The target is a flavin reductase-like domain-containing protein. The site considered here brings together strands, loops and helices, offering exposed backbone, several basic side chains and aromatic surfaces.

Target sequence: MKQLSIYDITENPFSLIGKKWAMVTTRVGDKTNTMTASWGGVGILWNKPVVYIFLRPQRYTRELVDASERFSVCFLPEDYRKQLQYCGSHSGRDEDKLAACGFTAAELDGAPVLEQSDLALTCRKLYCQRLTPDSLIDQSIDQVNYPEKDYHFLYVAEILGAYEKA

The binder is a helical miniprotein of 82 residues, with this starting sequence: GVESEEEAIEILREVYMLRMSEQGGEFEGLPFQASREAVEDAVAYLDENEDLLEEEGFDEEMLEELREELEEYGIRLKSWDR

In silico complex, binder last:
Amino acid sequence: MKQLSIYDITENPFSLIGKKWAMVTTRVGDKTNTMTASWGGVGILWNKPVVYIFLRPQRYTRELVDASERFSVCFLPEDYRKQLQYCGSHSGRDEDKLAACGFTAAELDGAPVLEQSDLALTCRKLYCQRLTPDSLIDQSIDQVNYPEKDYHFLYVAEILGAYEKA
Amino acid sequence: GVESEEEAIEILREVYMLRMSEQGGEFEGLPFQASREAVEDAVAYLDENEDLLEEEGFDEEMLEELREELEEYGIRLKSWDR
């Protein structure tokens, strides 16, 4: 993979995240895990390029992100939809999802990156806060998304680098 | 309406992934955006092509989870009930 400026990323972030879906990829010790997500964002905060990721408290990936300084947000070519489905439907707590899907990982900027990505963002955590129901101005969000009161943790992370397929 | 096989498969993949986001899977998903009618159209589109979901990565367990989620919409899968 080759590095590019974040300002040279041409894909629409709504398409990247909401349609392509993101792969949140973590490593703790010898274990590398990846999880599928279609919620999130990119932007500028605290004079840094950042990602926003949202993880419910029960996700295995949340434990791994909490235990890690760095992680990646990866976007895969369209022919990986089966693998994205698999990684979003199975817990890495119970299996090696990278092996099950034929994924391999490299290390970039101290973060694990799926080598099959056509775009990868290496990230360093800056901030974590659990969403609170009292902050929901539109109360229907609570009813629709949180019937079990499992409010997401928001992580804001600095983008250390952007990498595209060579 | 549903205009292609690929659109129908992705609608049903999203129904499945929504269920996985609720059942302890590892997916943080969008609110499901397809209407009931679009889901019905996707089911109808694929009903005569039962093998396509298996080719698209649905194993037997995933198909059962998808079927259960569709039943919560009140949608019965004719080809899967045989």

All structures and binding outcomes here are computational predictions, and none has been measured in an experiment.

In the starting design, which is the current lead at the outset, the first helix lies against target Trp21, Arg81, Gln85 and Ser89. The following binder loop, including Glu26, Phe27 and Glu28, runs alongside target Met35 to Trp39 and past Arg59. Each mutant is made from the current lead and replaces it only if predicted to bind better.

The predicted effect of p.Arg13Val on binding, judged against the current lead, is neutral. In the first helix, Arg13 rests against target Trp21, Arg81 and Gln85 and hydrogen-bonds to Gln85, but brings its positive charge close to that of Arg81. Valine only grazes Trp21 and Gln85, and binder Glu10 loses its salt bridge to Arg81. Relief of repulsion may offset these losses.

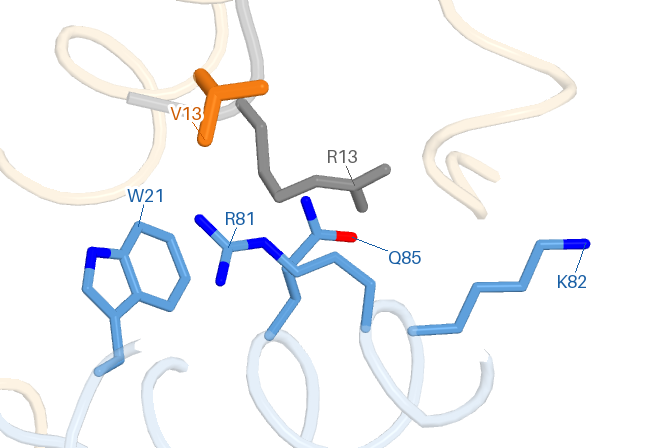
The p.Arg13Val mutation, with the old side chain in gray, the new one in orange, and target Trp21, Arg81, Lys82 and Gln85 in blue. The close-ups each come from a single predicted structure, whose polar contacts are dashed; the text goes by what most predictions agree on, which may be fewer bonds.

With p.Phe58Asn, the binder is expected to bind less tightly. Phe58 sits in a later loop and leans on target Gln85. With the smaller, polar asparagine, the binder cannot be placed reliably, so there are no new contacts to interpret.

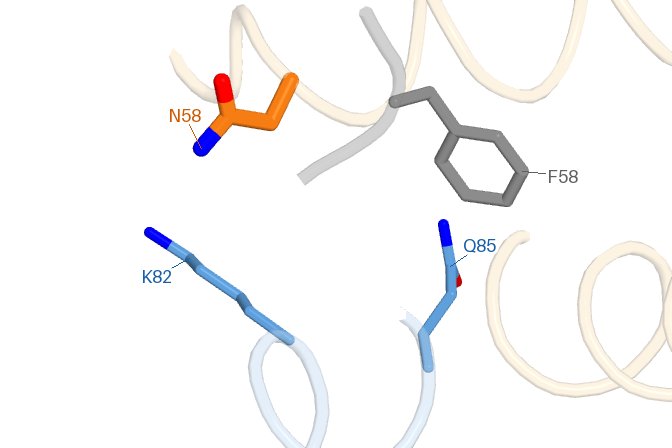
The p.Phe58Asn mutant overlaid on the earlier pose, beside target Lys82 and Gln85.

Relative to the current lead, p.Phe58Ser weakens the modelled association. Again the pose is uncertain. Both polar replacements remove a large hydrophobic ring, suggesting that its bulk matters, either against target Gln85 or in supporting the binder's own fold.

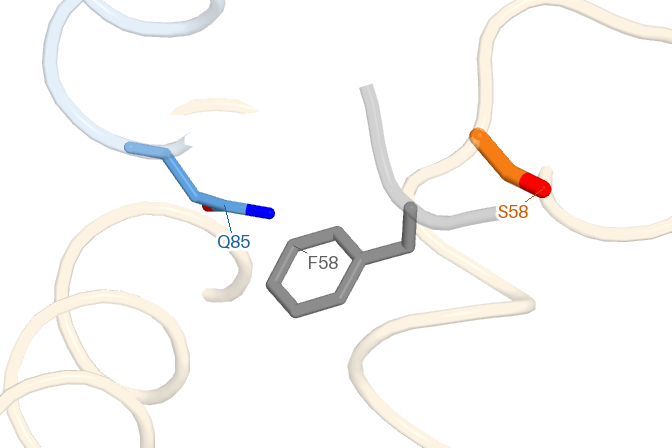
The p.Phe58Ser mutant overlaid on the earlier pose, beside target Gln85.

If p.Met17Thr is introduced, predicted binding stays about the same. Met17, in the first helix, nestles against target Trp21, Gln85 and Gly88, whereas the shorter threonine only brushes Gln85, Gly88 and Ser89. New hydrogen bonds elsewhere, including one from binder Ser21 to target Arg59, may compensate.

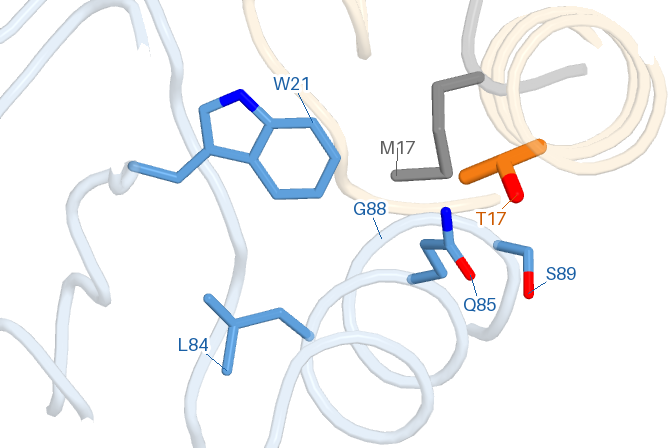
The p.Met17Thr mutation among target Trp21, Leu84, Gln85, Gly88 and Ser89.

The computed effect of p.Met20Asn, judged against the current lead, is neutral. Both side chains meet target Ser89 from the first helix, so a polar amide seems adequate in this setting, although binder Glu28 loses its salt bridge to target Arg56.

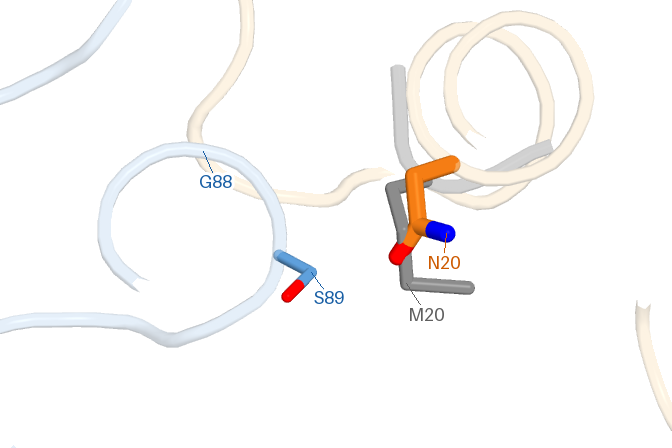
The p.Met20Asn mutation beside target Gly88 and Ser89.

With p.Gly29Gln, the binder is expected to bind about as tightly. The backbone of this loop glycine hydrogen-bonds to target Trp39, while glutamine makes no lasting contact. Neighbouring binder residues also lose interactions, and the contacts do not explain why this is tolerated.

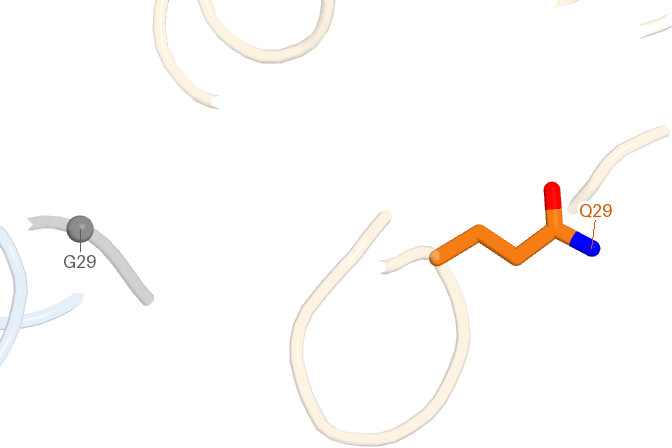
The p.Gly29Gln mutation, with the old binder overlaid on the new pose and no target residue close enough to draw.

Relative to the current lead, p.Met17Leu strengthens the predicted association. Leucine keeps methionine's contacts with target Trp21, Gln85 and Gly88 and also reaches Ser89. It plausibly fits well because it is less flexible than methionine and offers more hydrophobic surface than threonine. Binder Glu26 also gains a hydrogen bond to target Asn33 and a salt bridge to Lys97, though both appear in the neutral position 13 mutant too. Leu17 is carried forward.

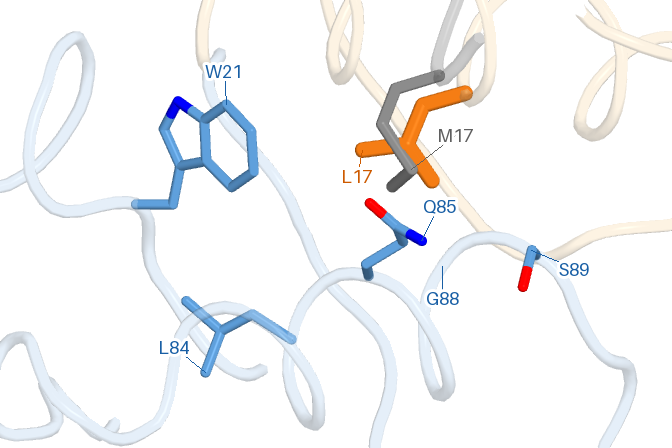
The p.Met17Leu mutation among target Trp21, Leu84, Gln85, Gly88 and Ser89.

If p.Phe27Met is introduced, binding is predicted to weaken. In the loop, Phe27 lies against target Thr36, Ser38 and Gly88. Methionine keeps the backbone hydrogen bonds and trades Ser38 for Trp21, but adjacent binder Glu26 loses its links to target Asn33, Met35 and Lys97. The rigid ring may help hold its neighbour in position.

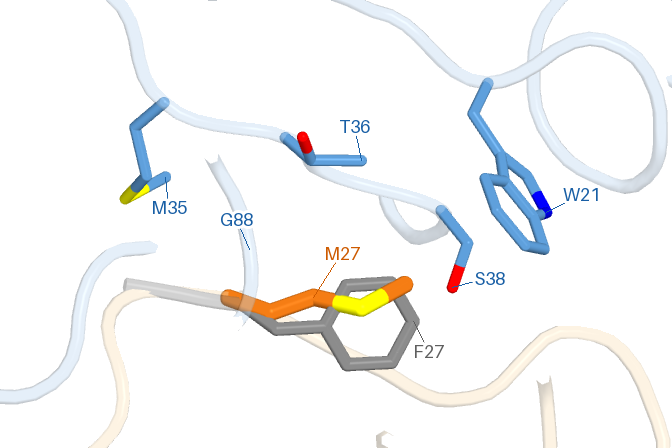
The p.Phe27Met mutation with target Trp21, Met35, Thr36, Ser38 and Gly88.

The predicted effect of p.Tyr45Ile, judged against the current lead, is an improvement. Neither residue, in the binder's second helix, touches the target consistently, so the contacts offer no explanation, though an effect on the binder's own packing is possible. Ile45 joins Leu17 in the current lead.

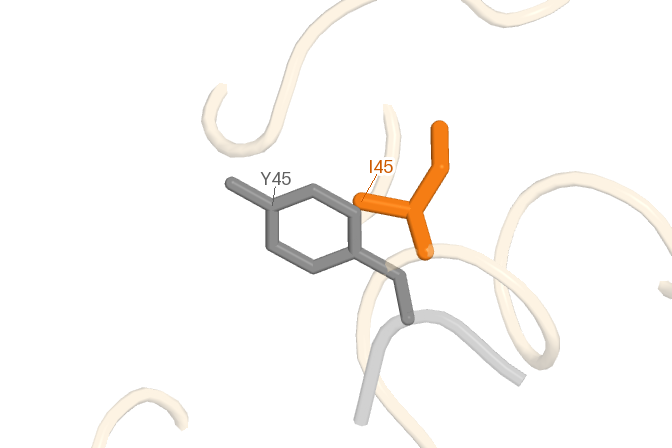
The p.Tyr45Ile mutation, with no target residue close enough to draw.

With p.Glu28Trp, the binder is expected to bind far less tightly. From the loop, Glu28 forms salt bridges with target Arg56 and Arg59, hydrogen-bonds to His152, and pairs its backbone with those of Thr36, Ser38 and Trp39. Tryptophan gives up all of this and simply rests against Trp39. A bulky, uncharged ring appears ill suited to this basic pocket.

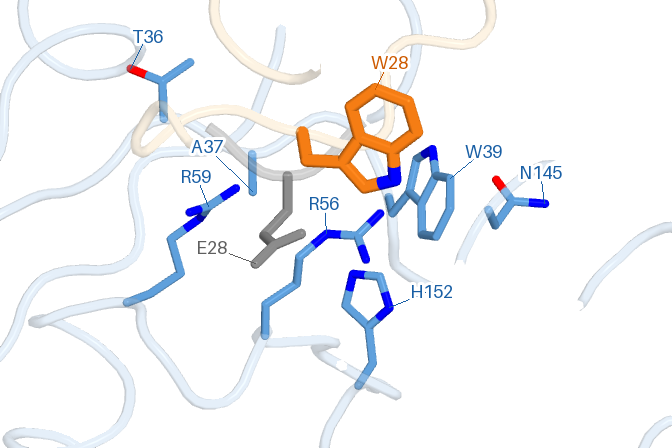
The p.Glu28Trp mutation with target residues including Trp39, Arg56, Arg59 and His152.

Relative to the current lead, p.Arg13Ile and p.Glu28Met together greatly weaken the modelled association. No dependable pose emerges. These hydrophobic side chains cannot reproduce the hydrogen bond from binder Arg13 to target Gln85, or the salt bridges of binder Glu28. The earlier single mutants point toward position 28, but they use different substitutions, so the cause is not isolated.

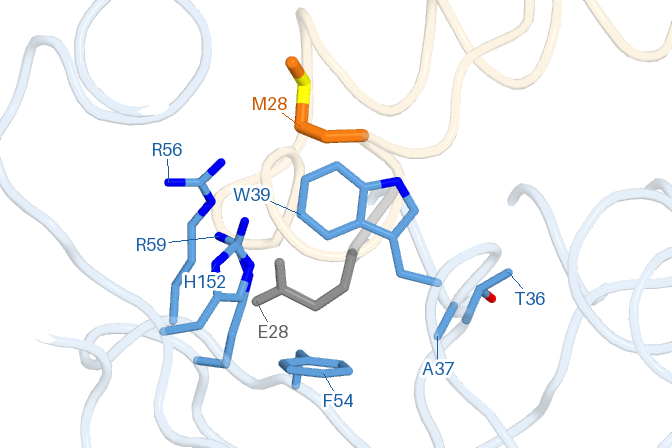
The p.Glu28Met mutation of the double mutant, overlaid on the earlier pose near target Phe54, Arg56, Arg59 and His152.

If p.Leu30Pro and p.Met62Val are introduced together, predicted binding improves greatly. In the loop, Leu30 leans on target Trp39, whereas proline makes a backbone hydrogen bond to it. Binder Phe27 shifts contact from target Ser38 to Trp21, and binder Glu28 gains contacts with target Ala37 and Ser38. Position 62, in the fourth helix, only skims target Gln85 before and after. Proline restricts the backbone and may steady the loop in its bound shape, but neither mutation is tested alone. Both are carried forward.

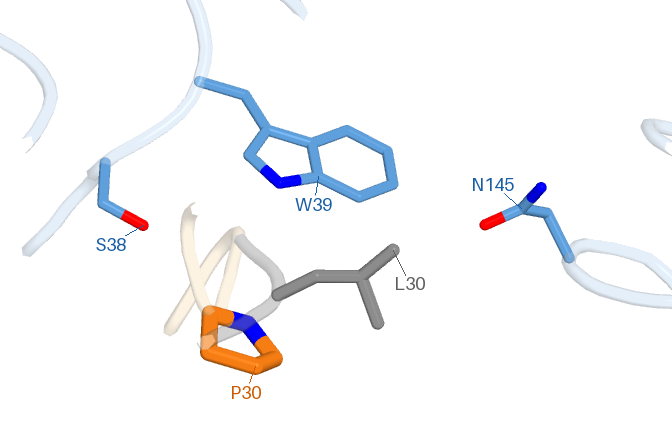
The p.Leu30Pro mutation beside target Ser38, Trp39 and Asn145.

The computed effect of p.Met20Asn, now judged against this updated lead, is a large reduction in binding. Asparagine still meets target Ser89, as methionine does. Elsewhere, binder Arg13 and Glu14 lose packing against target Arg81 and Trp21 respectively, and binder Glu28 loses a backbone hydrogen bond to target Ser38, while other loop residues gain packing. These shifts may contribute but do not clearly account for the size of the drop. A mutation tolerated in one background can be costly in another.

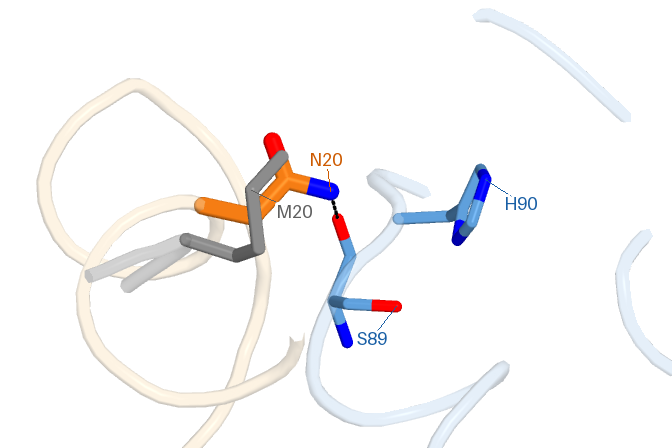
The p.Met20Asn mutation beside target Ser89 and His90.

With p.Glu26Met, the binder is expected to bind far less tightly. This loop glutamate hydrogen-bonds to target Asn33 and Thr61 and to the backbone of Tyr60, Thr61 and Gly92, and forms a salt bridge with Lys97. Methionine has no carboxylate to satisfy these partners, which probably explains why the mutant has no well-defined placement.

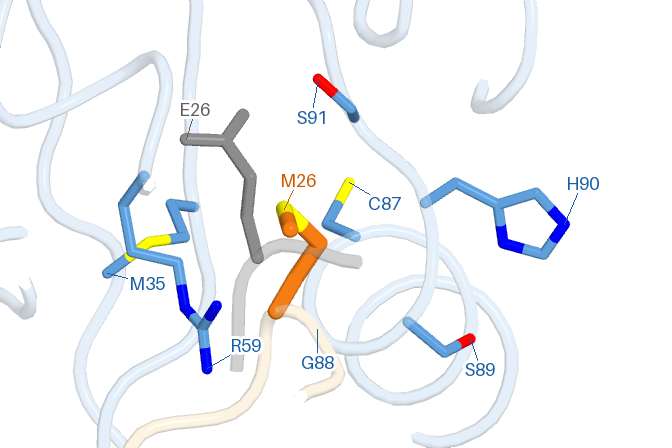
The p.Glu26Met mutation with target Met35, Arg59 and Cys87 to Ser91.

Relative to the current lead, p.Glu55Pro leaves the predicted association essentially unchanged. Both residues, in the binder's third helix, make only glancing contact with target Lys82, so there seems little at the interface to lose. The mutation is not kept.

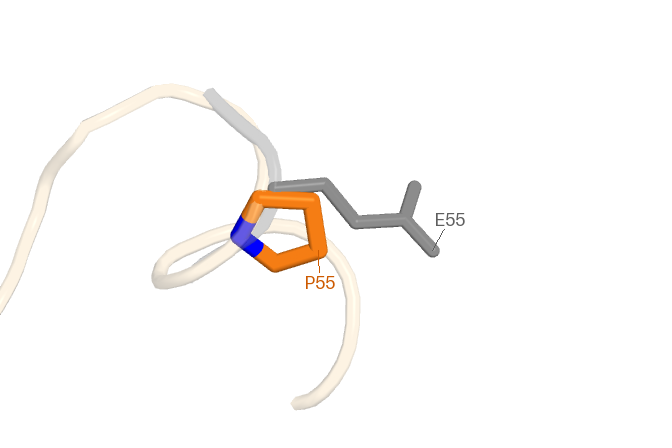
The p.Glu55Pro mutation, with no target residue close enough to draw.

The best design overall carries p.Met17Leu, p.Leu30Pro, p.Tyr45Ile and p.Met62Val. It is predicted to bind far better than the starting design, with a confidently modelled interface.

Final sequence: GVESEEEAIEILREVYLLRMSEQGGEFEGPPFQASREAVEDAVAILDENEDLLEEEGFDEEVLEELREELEEYGIRLKSWDR

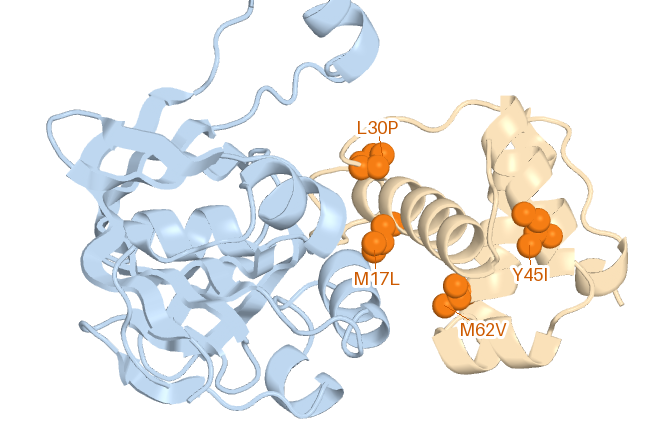
The final complex, with the target in pale blue, the binder in pale orange and the side chains that differ from the start as orange spheres.

Against this target, the predictions favor a binder loop with two glutamates flanking an aromatic ring. Glu26 engages the polar pocket around target Thr61 and Lys97, Glu28 pairs with target Arg56 and Arg59, and Phe27 sits between them while the loop backbone hydrogen-bonds to the target's. On the binder's first helix, they favor leucine at position 17, against target Trp21 and Gln85, and methionine at 20, against target Ser89. They also favor isoleucine at 45, phenylalanine at 58, and proline at 30 together with valine at 62. Binder positions 13, 29 and 55 tolerate the single substitutions tried. The changes to avoid are hydrophobic replacements for either loop glutamate, methionine at 27, small polar residues at 58 and, once the other mutations are in place, asparagine at 20.